Substitutions in a nanobody designed against a Microbacterium helix-turn-helix regulator

The starting design was a 124-residue nanobody (VHH) that rested its CDR3 loop against helices and adjoining loops of the target, a helix-turn-helix transcriptional regulator from Microbacterium. All structures and binding outcomes described here are computational estimates, and none was measured.

Target sequence: MTDGTAQIADKTRGVAAEKRLSQETIAATLGISRQAVNARFTGKVPFTAPEILTLAEATDLPVSRFFPERAS

Starting nanobody: QVQLQESGGGLVQPGGSLRLSCAASGRTSSNYAMGWFRQAPGKGREFVASINWISGSTDYTDSVKGRFTISRDNAKNTMYLQMNNLKPEDTATYYCARQKLVTPRMRESYVNHWGQGTQVTVSS

Co-folded model of the target and the binder:
Amino acid sequence: MTDGTAQIADKTRGVAAEKRLSQETIAATLGISRQAVNARFTGKVPFTAPEILTLAEATDLPVSRFFPERAS
Amino acid sequence: QVQLQESGGGLVQPGGSLRLSCAASGRTSSNYAMGWFRQAPGKGREFVASINWISGSTDYTDSVKGRFTISRDNAKNTMYLQMNNLKPEDTATYYCARQKLVTPRMRESYVNHWGQGTQVTVSS
């Protein structure tokens, strides 16, 4: 599991909590199984870029909410 | 960027019929639900019917089952609500809604885009 995969998983779990989304809702929205969503939330499998874009559109949030902040 | 335009509302006698249309504009490349909510004077906005755009699965609130039929025309990017056997309690402003999150029933708080509303009045 890469650091970026874990960081995006953390951010996505945060969005899910904020929007009160179940893993079942996320699975249905992404068109994948609930087990596949869980694997993504635990960092075992990375979210794909299209999956993140779909979640951002569905939650009305900017894509940046799903990525770690960069030091600048 | 998605715009929803309702049409087809009006005044009708009890027992009558109306067909609402909702034309969507703007590009979409993924699954979503489209549906109708309604709001009577002095009441909250309530779910009426929805259709999943890809699967065609429909859902209806109990008070309209058997009387209302939701359908879609993919080529025209348009959703319809056929309302038969209309009753005075169906009087409301009807709103077209689009929701990207896939949930068992559309929720007002999850709707991403709303139409402007069209008035349906059922009275003698």

Residues are numbered sequentially along each chain, not by an antibody scheme. Binder K100 lay against target E57 and A58, and binder L101 against target L21 and A58. Binder V102 met target A28 and T29 and made a backbone hydrogen bond to T29. Farther along the loop, Y110 hydrogen-bonded to the backbone of target K19 and R20 while leaning on L21. Binder N112 hydrogen-bonded to the target's A58 backbone and to D60, against which it also packed.

Each variant carried substitutions in the nanobody and was compared with the reference, the best design up to that point, initially the starting design.

(1) L to Y at position 101, Y to R at position 110 and N to Q at position 112 together scored far below the reference. The variant could not be placed reliably, so its contacts were unknown. All three original residues had engaged the target, and any of the replacements could have spoiled the fit.

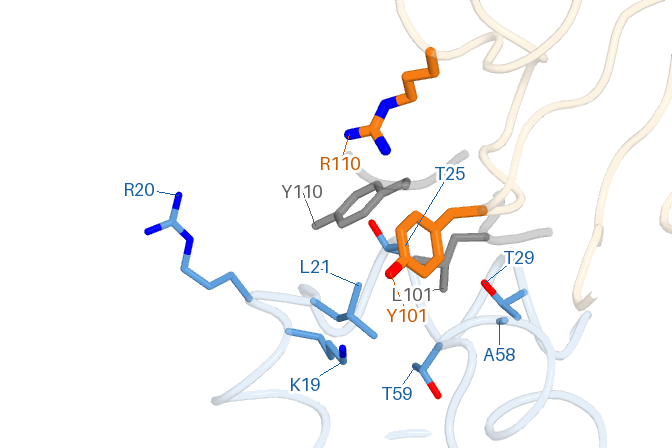
L to Y at position 101 and Y to R at position 110, with old side chains gray, new ones orange and target residues, including K19, R20, L21 and A58, blue. Throughout, dashed lines are the polar contacts of just the one model drawn; some don't hold up in repeat predictions, and the text doesn't count them.

(2) R to K at position 98, L to D at position 101 and N to R at position 112 were predicted to be strongly deleterious. No dependable pose emerged. Binder R98 had only grazed target E57, so likelier causes were a carboxylate facing nonpolar target L21 and A58, or the loss of asparagine's hydrogen bonds.

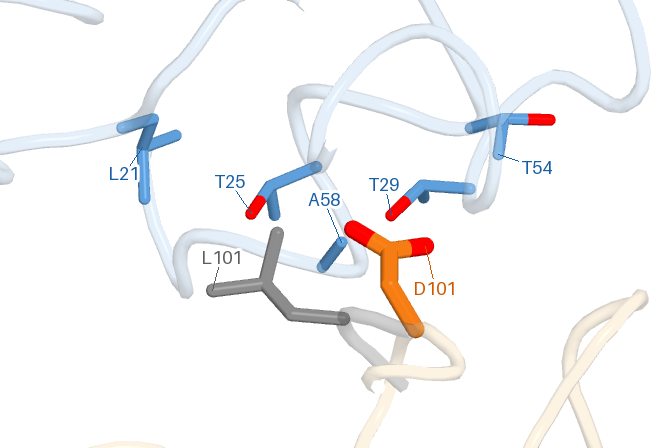
L to D at position 101, overlaid on the reference pose near target L21 and A58.

(3) With V to Q at position 102, Y to F at position 110 and N to R at position 112, the modelled interaction became much weaker. The new geometry was uncertain. Phenylalanine lacks the hydroxyl that presumably linked binder Y110 to the target backbone, and arginine may have been too long for the site beside target D60, despite its complementary charge.

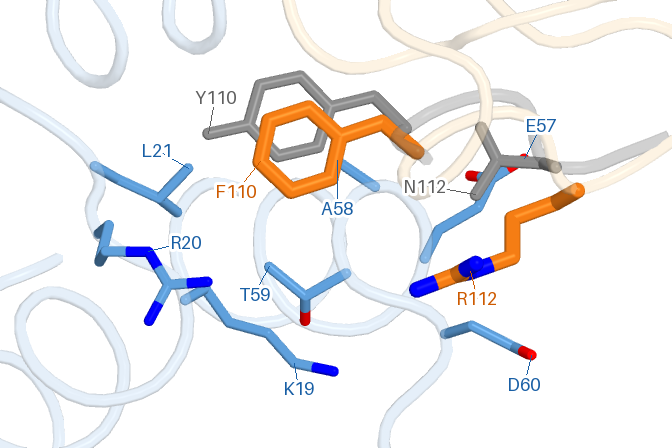
N to R at position 112 and Y to F at position 110, with target K19, R20, A58 and D60.

(4) L to T at position 101 with N to D at position 112 was computed to be highly unfavorable. No clear binding mode was found. Threonine offers less nonpolar surface to target L21, while aspartate cannot donate hydrogen bonds as asparagine does and may have repelled target D60.

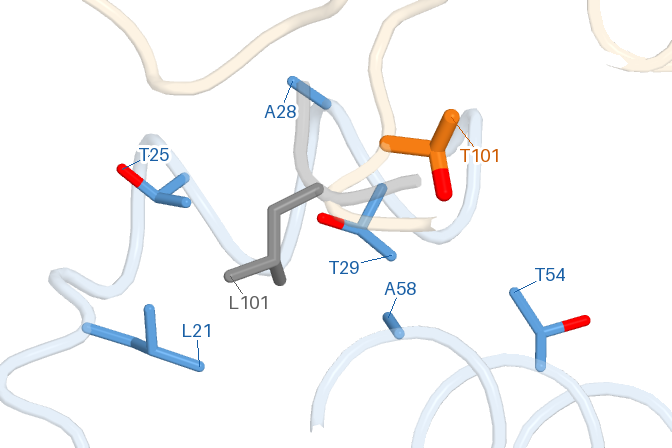
L to T at position 101, among target L21, T25, T29 and A58.

(5) T to H at position 103, Y to V at position 110 and N to F at position 112 made binding far less likely, by the model. The complex was poorly defined. Binder T103 had only brushed target T25, whereas the other substitutions removed side chains that hydrogen-bonded to the target, probably the greater loss.

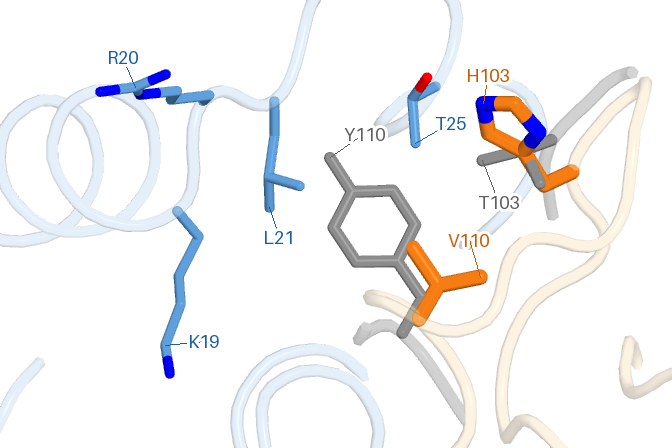
T to H at position 103 and Y to V at position 110, superposed on the reference pose with target K19, R20, L21 and T25.

(6) The variant with R to K at position 98, K to S at position 100 and L to W at position 101 scored far below the reference. It had no reliable placement. Serine may have been too short to lie along target E57 and A58, and tryptophan too bulky for leucine's place.

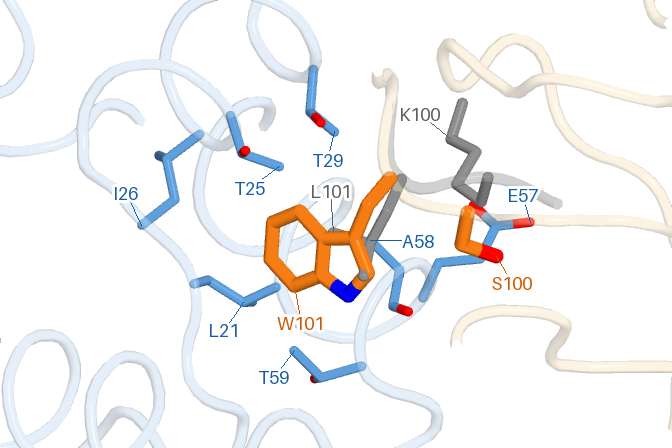
L to W at position 101 and K to S at position 100, beside target L21, E57 and A58.

(7) S to Y at position 30, L to F at position 101 and T to S at position 103 greatly weakened the modelled interaction. The pose was unresolved. Binder S30, in CDR1, had made no lasting contact and T103 very little, which pointed toward a poor fit of the rigid ring at 101 without isolating it.

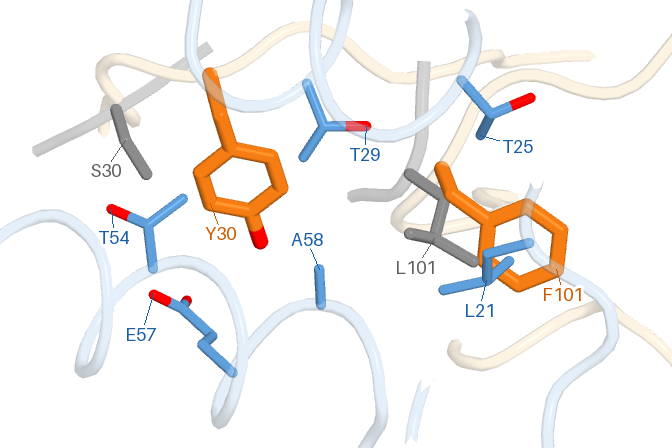
L to F at position 101 and S to Y at position 30, shown with target L21, T29, E57 and A58.

(8) For R to K at position 98, L to M at position 101 and N to K at position 112, the computed result was very unfavorable. New contacts could not be assigned. Methionine preserved nonpolar character but not leucine's branching, and lysine probably could not reproduce the amide's bonds to target A58 and D60.

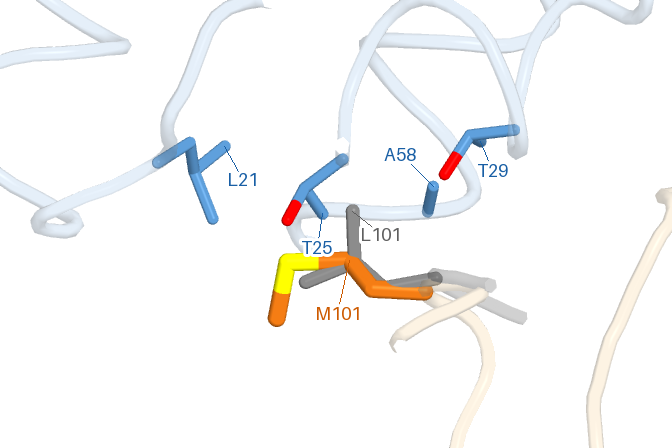
L to M at position 101, with target L21, T25, T29 and A58.

(9) R to K at position 98, T to I at position 103 and Y to F at position 110 were predicted to be severely deleterious. No trustworthy pose remained, although binder L101 and N112 were intact. Since positions 98 and 103 had been peripheral, the result suggested a role for the tyrosine hydroxyl at the backbone of target K19 and R20.

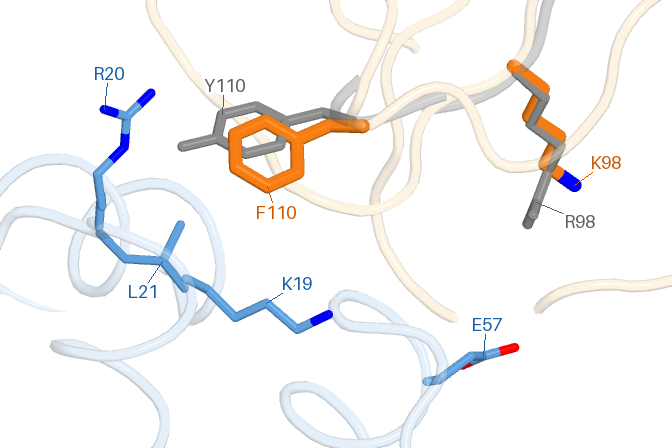
Y to F at position 110 and R to K at position 98, with target K19, R20, L21 and E57.

(10) With R to S at position 98, L to A at position 101 and N to K at position 112, the model found binding much less likely. It settled on no orientation. Alanine would leave a gap against target L21 and A58, and the hydrogen-bonding amide at binder position 112 was again absent.

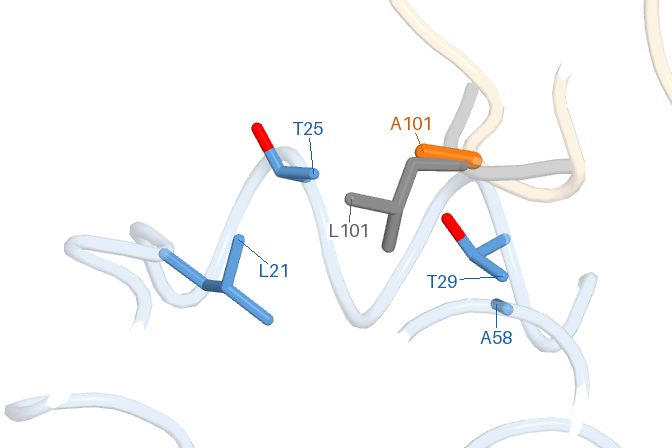
L to A at position 101, laid over the reference pose among target L21, T25, T29 and A58.

(11) L to R at position 101 and V to T at position 102 scored far below the reference. The variant lacked a credible pose. Both substitutions put polar groups where aliphatic side chains had covered target L21, A58, A28 and T29, and burying such groups would be expected to be costly.

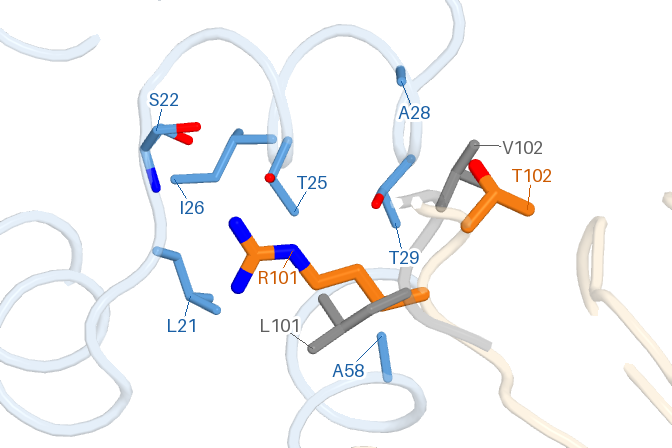
L to R at position 101 and V to T at position 102, overlaid on the reference pose with target L21, A28, T29 and A58.

(12) A to I at position 33, K to R at position 100 and T to S at position 103 scored above the reference. Binder R100 kept lysine's packing against target E57 and A58, and added a salt bridge to E57 and a hydrogen bond to the target's T29 backbone. Position 33 still made no lasting contact, and position 103 still only skimmed target T25. Arginine's guanidinium, which can engage several acceptors at once, was thus a plausible source of the gain, though it was not tested alone. This variant became the reference, with all three substitutions carried forward.

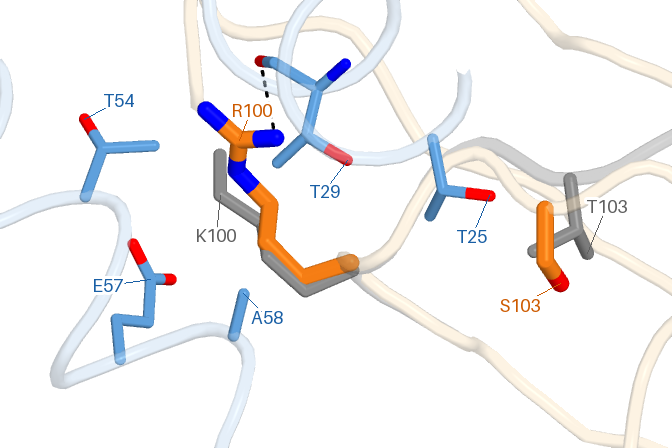
K to R at position 100 and T to S at position 103, with target T25, T29, E57 and A58.

(13) L to G at position 101 and N to S at position 112 were computed to be strongly unfavorable. In the new reference, binder L101 touched target T25 as well as L21 and A58, and binder N112 also bonded to the target's E57 backbone. The variant gave no dependable pose, perhaps because the smaller residues could not reach these partners.

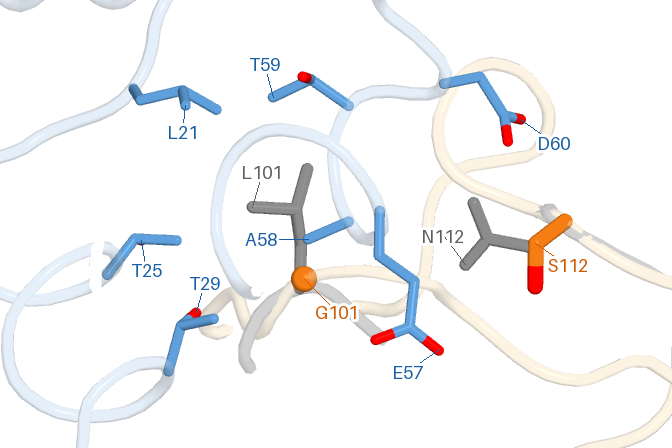
L to G at position 101 and N to S at position 112, superposed on the reference pose near target L21, T25, A58 and D60.

(14) After L to Y at position 101 and P to M at position 104, the modelled interaction was far weaker. Placement was again uncertain. Tyrosine may have crowded target L21 and T25. Binder P104 had scarcely met T25, but its ring might have helped to hold the loop's shape.

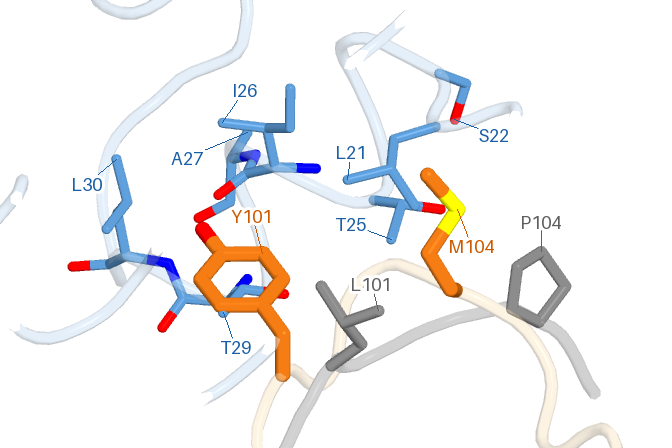
L to Y at position 101 and P to M at position 104, laid over the reference pose beside target L21, T25 and T29.

(15) V to L at position 102 with M to I at position 106 was predicted to be beneficial. Like valine, binder L102 lay against target A28 and T29 and made a backbone hydrogen bond to T29. Position 106 had no persistent contact before or after. Leucine may have fitted more snugly, but the unchanged contacts did not explain the gain. Both substitutions were carried into the new reference.

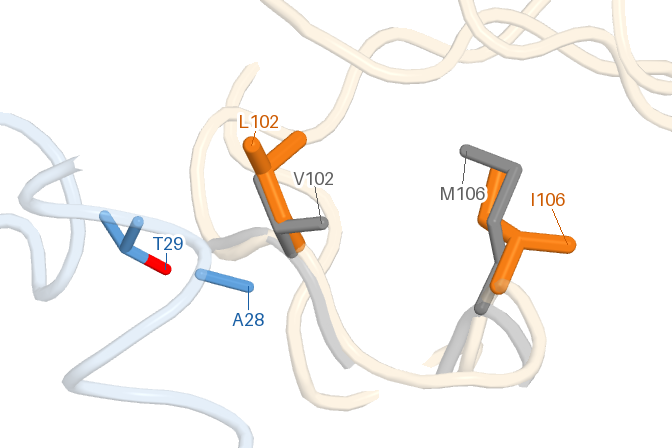
V to L at position 102 and M to I at position 106, with target A28 and T29.

(16) R to A at position 100 and S to P at position 103 left the nanobody far less likely to bind, by the model. In the reference, R100 no longer showed its salt bridge but still met target E57, A58 and the T29 backbone. No reliable pose was obtained for the variant. Alanine presumably gave up those contacts, and proline may have distorted the loop.

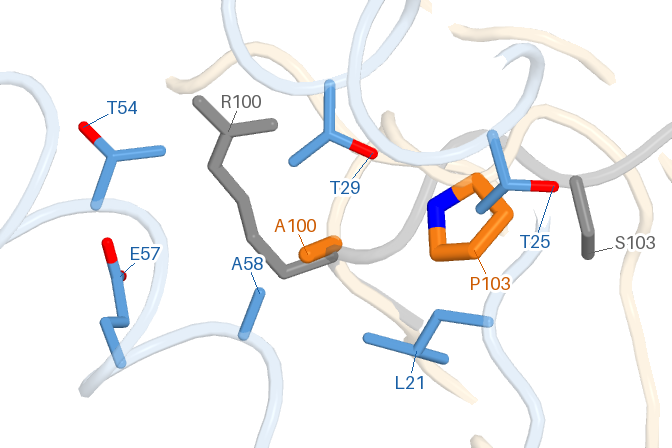
R to A at position 100 and S to P at position 103, overlaid on the reference pose with target T25, T29, E57 and A58.

(17) L to Y at position 102, S to N at position 103 and Y to W at position 110 scored far below the reference. The interface could not be defined. Tyrosine may have been too large against target A28 and T29, while tryptophan places its hydrogen-bond donor differently from tyrosine and may have missed the backbone of target K19 and R20.

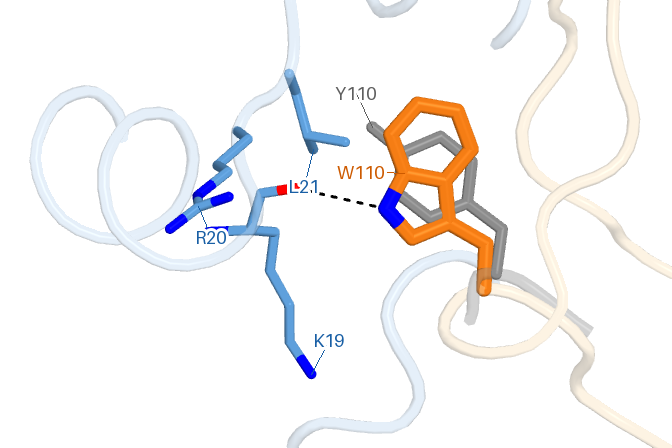
Y to W at position 110, beside target K19, R20 and L21.

(18) L to M at position 102, S to R at position 103 and N to K at position 112 were predicted to be highly deleterious. The model offered no convincing pose. Loss of asparagine's bonds to target A58 and D60 would fit the earlier variants at 112, although altered packing at 102 or a new charge near target T25 could have contributed.

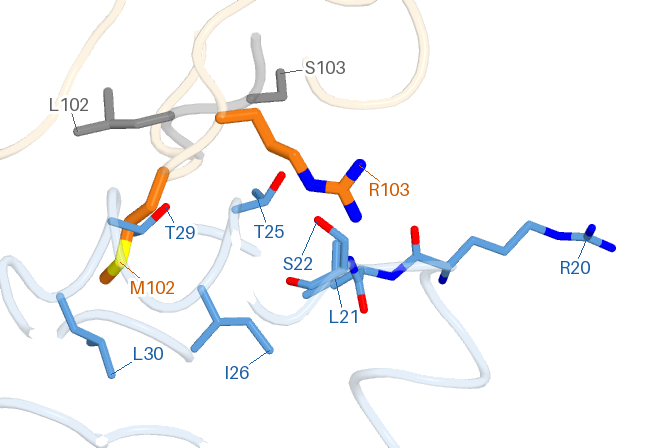
L to M at position 102 and S to R at position 103, superposed on the reference pose near target L21, T25 and T29.

The best design overall was variant 15, which differed from the start in carrying I33, R100, L102, S103 and I106. It scored far above the starting design, and its interface was predicted with moderate confidence.

Final nanobody: QVQLQESGGGLVQPGGSLRLSCAASGRTSSNYIMGWFRQAPGKGREFVASINWISGSTDYTDSVKGRFTISRDNAKNTMYLQMNNLKPEDTATYYCARQRLLSPRIRESYVNHWGQGTQVTVSS

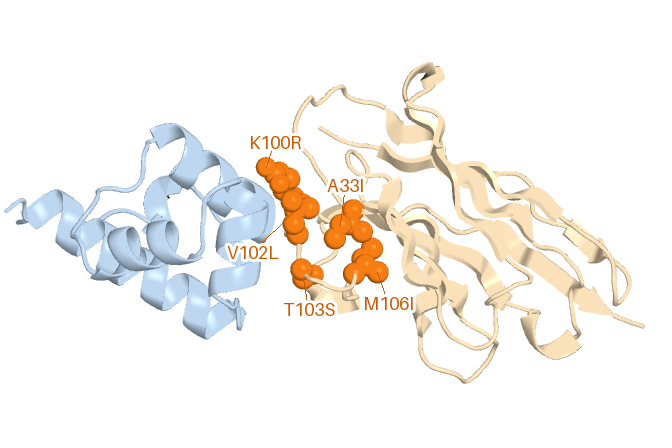
The final complex, with the target pale blue, the nanobody pale orange and side chains that differ from the start as orange spheres.

The predictions favored an interface carried by CDR3 positions 100, 101, 102, 110 and 112, although substitutions always came in groups and each preference is therefore an inference. At 100 they favored a long basic side chain, with arginine reaching target E57, A58 and the T29 backbone. At 101 they favored leucine, lying against target L21, T25 and A58. Position 102 suited a branched aliphatic residue over target A28 and T29, leucine in the best design, with its backbone hydrogen bond preserved. Around this nonpolar center, they favored tyrosine at 110, to bond to the backbone of target K19 and R20 while covering L21, and the short amide of asparagine at 112, to link the target's A58 backbone and D60.

Every variant that replaced binder L101, Y110 or N112 scored far below its reference, even when the replacement was chemically similar. The predictions also argued, less firmly, against short side chains at 100 and against polar, aromatic or unbranched ones at 102.